The target was a YwqK family antitoxin from a Pseudoxanthomonas toxin-antitoxin system. Its site spanned strands and connecting loops, where aromatic side chains lay among charged ones. All structures and effects described here were computed, and none came from measurement.

Target sequence: MVWQRFAISMEEVDANTGARESKFPSGELESRGNFIDGRQVGKHQRWHRNGRLFSEIEYKDGVMDGVIREWDESGQMTLCANLCSGEFHGKYRTWWNSGSLKEDGEFRMGKRVGKYVWYKSDGSVWRELDFPVDTSE

Starting 80-residue minibinder: DDDEPLSPAERALVERIFRIMRANGADTDELRDALSEGTSAALVAVKPRMRLAIANLPSDVFREADELLTALEEEIFRRR

Initially, binder helix 3 set V44 against target W118 and W126, and P48 and L52 around target F88. On helix 4, F62 and D66 met target F54, and F77 met target W96 and K102. Binder D2, K47, R63 and E73 formed salt bridges with target R127, E103, E30 and K102, respectively. Each candidate was made from the best design so far, termed the template, and compared with it.

The binder was first changed by D27N+F77Q, with no net effect on predicted binding. Loop position 27 made no steady target contact in either form. Q77 still touched target W96 but lost K102, suggesting that the phenylalanine ring had contributed little. Neither change was kept.

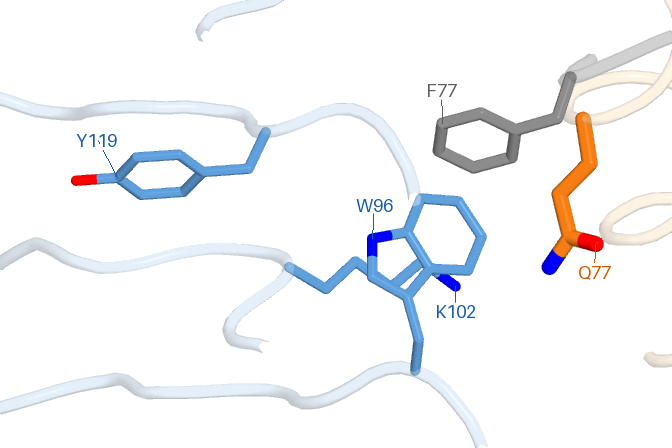
F77Q near target W96, K102 and Y119, with the old side chain in gray, the new in orange and target residues in blue. The close-ups each come from a single predicted structure, whose polar contacts are dashed; a bond that most other predictions lack is treated as absent in the text.

E73Q was predicted to be a neutral change. This helix 4 residue exchanged its salt bridge to target K102 for packing against target W118. The binder shifted, losing the K47 salt bridge but bringing R51 onto target L79, so gains may have offset losses. The template was retained.

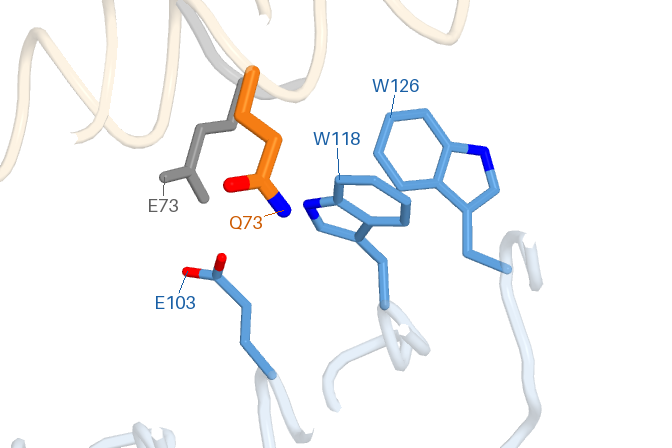
E73Q near target E103, W118 and W126, with the old binder superposed on the new pose.

Predicted affinity for the L52P+F62T+R80K variant fell sharply. No reliable binding arrangement emerged, leaving no contacts to compare. Proline may have distorted helix 3 where L52 had met target L83 and F88, and threonine removed the ring that had rested on target R46 and F54. Terminal R80 had only grazed the target. The individual effects were not separable.

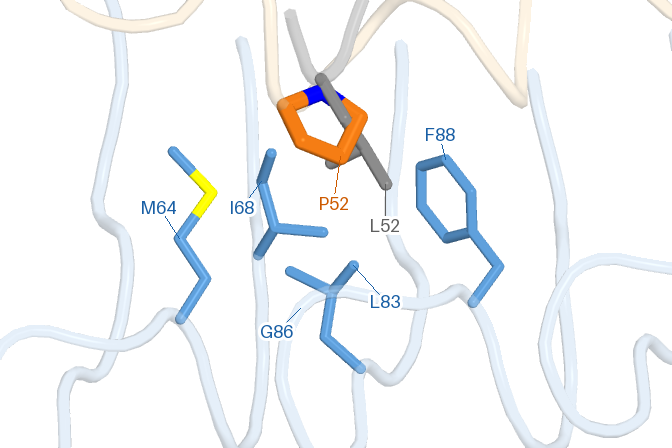
L52P with target M64, L83 and F88.

The change V44D led to enhanced predicted binding. Valine had lain against target W118 and W126, whereas aspartate made a backbone hydrogen bond to target R112, replacing one from binder A45. Along helix 3, R51 gained target L79 and L52 gained target M64 and E87. An acid may suit the surroundings of that arginine, although no salt bridge to it appeared. This candidate became the template.

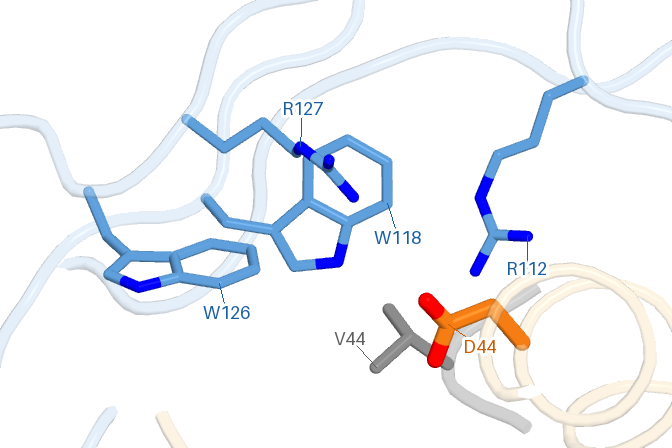
V44D with target R112, W118, W126 and R127.

F62M+R80H amounted to a predicted setback. M62 still met target R46 and F54, and H80, like the arginine, met target W126. Elsewhere, binder R49 lost a salt bridge to target E87, and binder D66 approached the like-charged target E70. Flexible methionine may have supported this region less well than a flat ring, but its effect was not isolated.

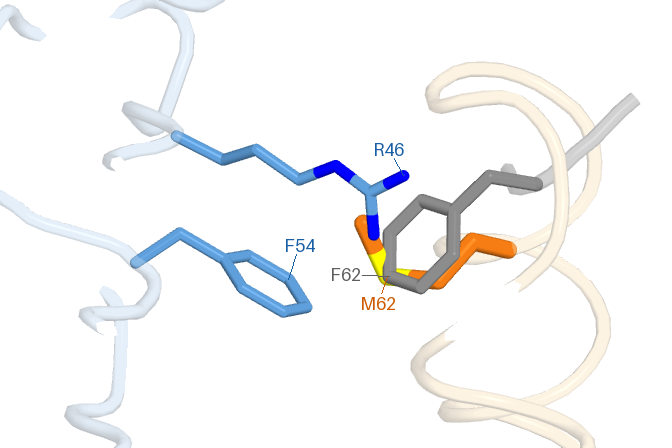
F62M beside target R46 and F54.

Computed affinity for the D44A+F62Q+R80D variant went down. A44 preserved the backbone bond to target R112, while D80 largely withdrew from target W126. Q62 remained against target F54 and hydrogen-bonded to target R46 and E70. The binder also moved, taking L52 off target M64 and E87, and the new polar contacts apparently did not compensate.

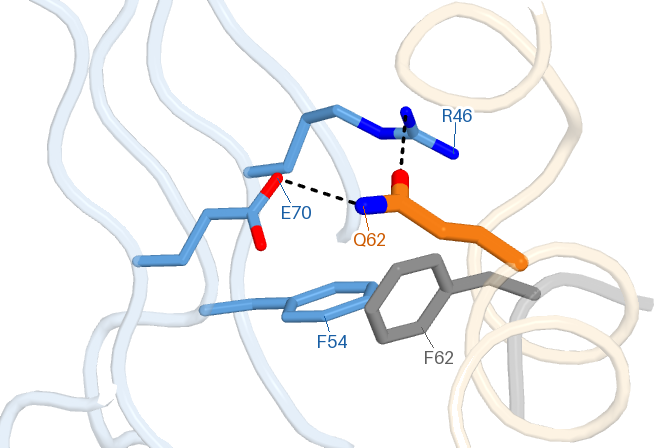
F62Q near target R46, F54 and E70, with the old binder superposed on the new pose.

The binder was next changed by F62L alone, which impaired predicted binding. Leucine touched the same target residues, R46 and F54, while polar contacts rearranged elsewhere. Hydrophobicity therefore seemed insufficient at position 62. A ring can stack against both arginine and phenylalanine, which may explain the preference for F62.

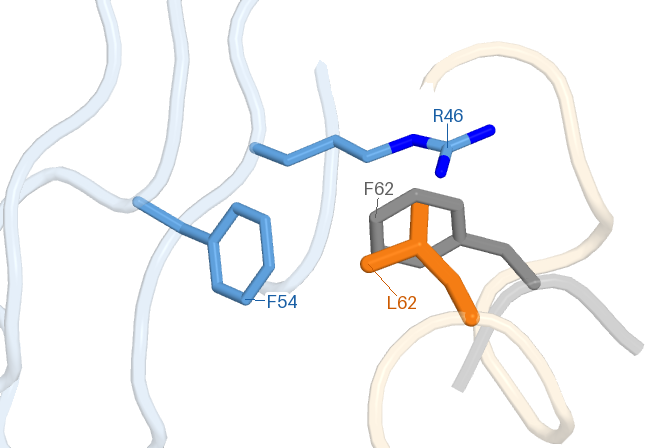
F62L beside target R46 and F54.

D1S+S59A was neutral in the prediction. Binder position 1 lost its salt bridge to target R127, and loop position 59 lost hydrogen bonds to target S22, S31 and R46. These interactions may have been worth little in competition with water, or been offset by a new salt bridge from binder R51 to target E70. Neither change was carried forward.

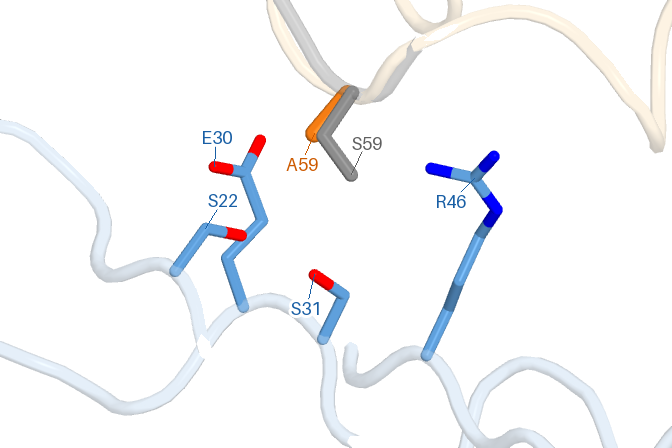
S59A with target S22, E30, S31 and R46.

Predicted affinity for the D2N+N24E+L52Y variant dropped steeply, and the binder could not be placed with confidence. D2 had paired with target R127, while N24 on helix 1 had lacked a steady partner. L52 had fitted among target M64, L83, E87 and F88, where a larger, more polar tyrosine was a plausible but unproven cause.

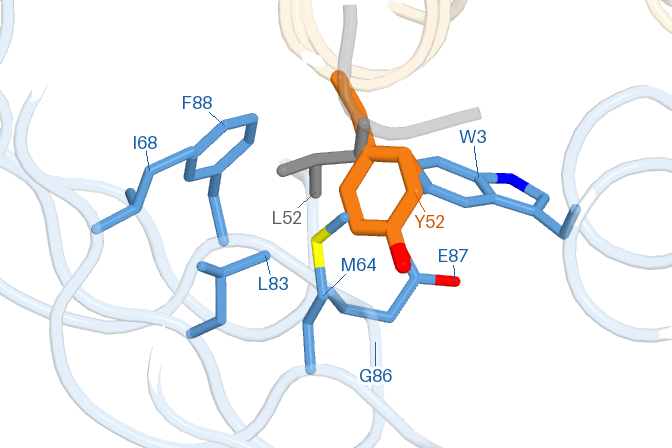
L52Y with target M64, L83, E87 and F88.

Changing the binder by D2N+R63W enhanced modelled binding. In the template, R63 on helix 4 had touched target F24 and lain near the like-charged target R49. W63 spread across target F24, E30, R46, W47 and F54 and hydrogen-bonded to E30. N2 held target R127 through a hydrogen bond in place of the salt bridge. Broader packing and relief of repulsion offered a likely explanation, although neither change was tested alone. Both entered the template.

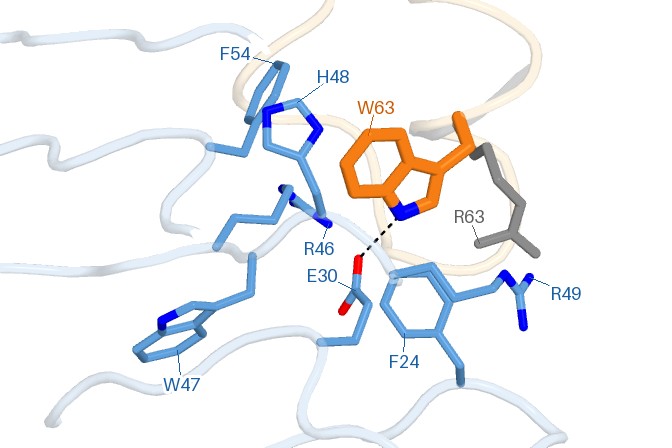
R63W with target F24, E30, R46, W47, R49 and F54.

S59Y+F62Q was a large predicted setback. Y59 rested against target E30 and R46 but lacked the hydrogen bonds that serine had made to them and to target S22. Q62 hydrogen-bonded to target R46 but left F54, and binder W63 lost its bond to target E30. Together, the changes appeared to unsettle this patch.

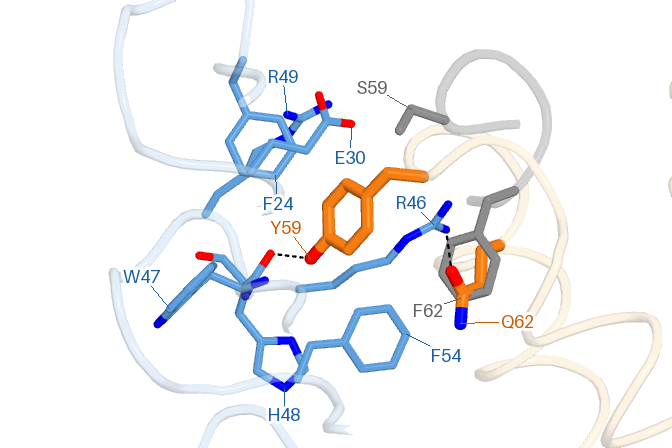
S59Y+F62Q with target F24, E30, R46 and F54.

Predicted affinity for the R49A+N56A+F77W variant went up. W77 kept the contacts with target W96 and K102 and extended to target W118, Y119 and W126, suggesting that the larger ring filled this aromatic region more fully. On helix 3, A49 gave up only marginal contacts, and A56 lost a hydrogen bond to target Y59. The contributions were not separated, and all three changes passed into the template.

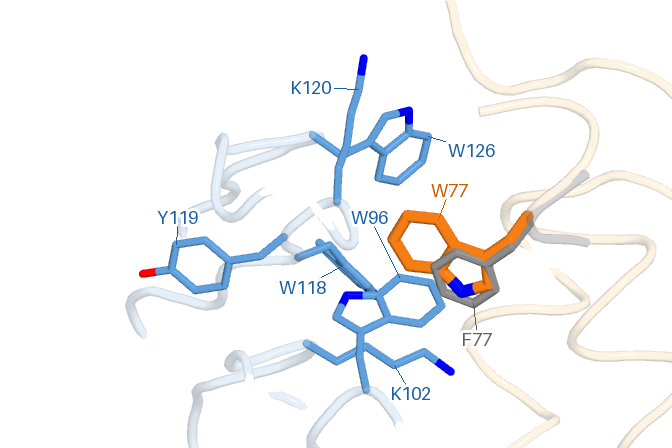
F77W with target W96, K102, W118, Y119 and W126.

The updated template was changed by S59Y+F62Q, and predicted binding was again strongly impaired. Y59 lay against target S31 without the serine's bonds to target S22 and E30. Q62 once more bonded to target R46 and lost F54, while binder W77 slipped off target W118. The intervening changes had evidently not made this pair tolerable.

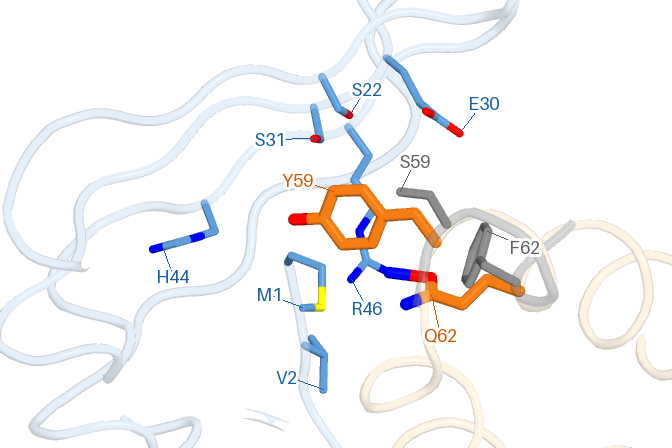
S59Y+F62Q with target S22, E30, S31 and R46.

E73Q, repeated on this template, was computed to be neutral. Glutamine only brushed target K102, giving up the salt bridge but also removing a negative charge near target E103. Lost attraction and relieved repulsion may have cancelled. E73 was retained.

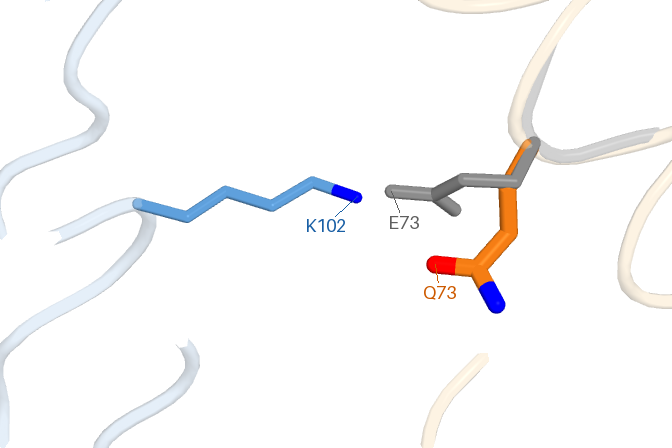
E73Q beside target K102.

Modelled affinity for the P48A+F62Q+W77L variant fell markedly, and no dependable complex was obtained. The changes removed rings that had contacted separate target patches: P48 at F88 and F107, F62 at R46 and F54, and W77 around W96 and W118. Their combined loss probably left too little packing.

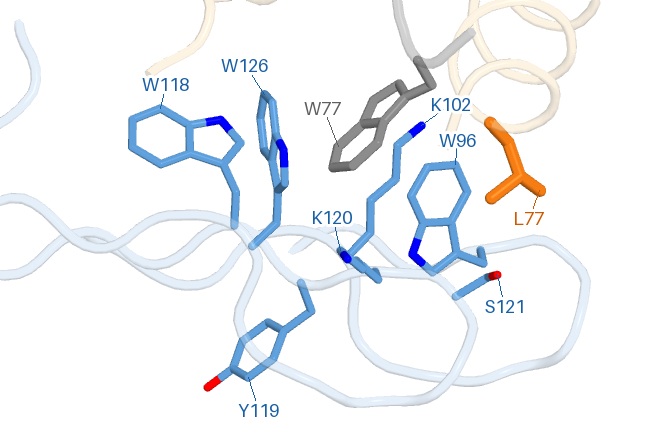
W77L with target W96, K102, W118, Y119 and W126.

The binder was changed by P48A+F62Q, and a large predicted impairment followed even with W77 present. A48 still reached target F88 and F107, but Q62 lost target F54 and scarcely met R46. Binder S59 and W63 both lost hydrogen bonds to target E30. This pattern pointed toward position 62, although a cost from P48A could not be excluded.

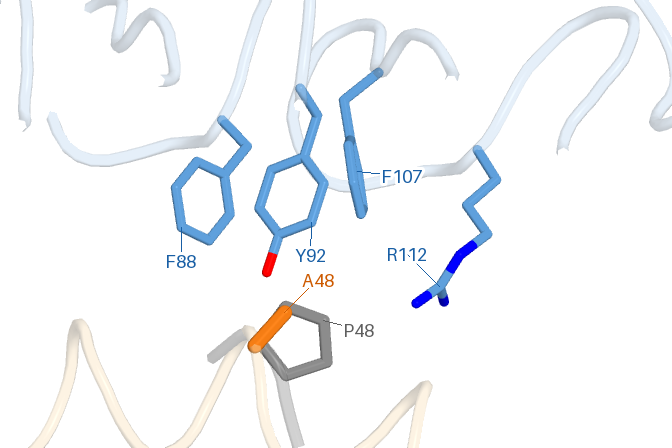
P48A with target F88, Y92, F107 and R112.

The best design overall carried D2N+V44D+R49A+N56A+R63W+F77W. It was predicted to bind far better than the starting design, with a confidently modelled interface.

Final sequence: DNDEPLSPAERALVERIFRIMRANGADTDELRDALSEGTSAALDAVKPAMRLAIAALPSDVFWEADELLTALEEEIWRRR

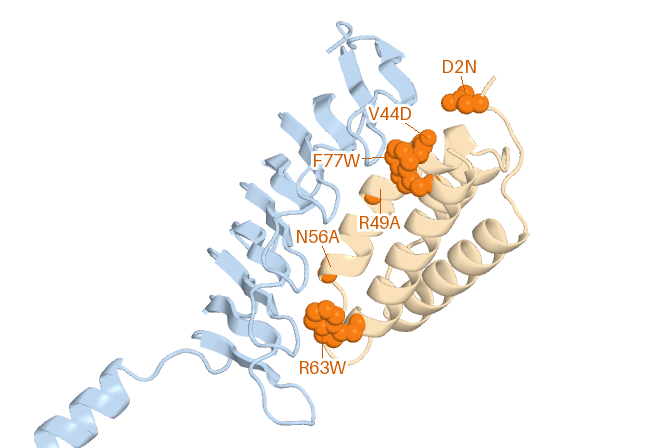
The final complex, with the target in pale blue, the binder in pale orange and side chains differing from the start as orange spheres.

The predictions favored aromatic side chains along binder helix 4: phenylalanine at 62 against target R46 and F54, tryptophan at 63 across target F24, E30 and W47, and tryptophan at 77 among target W96, W118, Y119 and W126. Both binder tryptophans arrived with other changes, so their roles were inferred from contacts. On helix 3, the predictions favored aspartate over valine at 44 near target R112, with compact, nonpolar P48 and L52 retained around target F88. The charge at binder 73 and the hydroxyl at binder 59 appeared dispensable. The clearest change to avoid was replacement of F62, since every candidate lacking it fared worse. Proline or tyrosine at 52, tyrosine at 59 and alanine at 48 were also disfavored, although only tested in combination.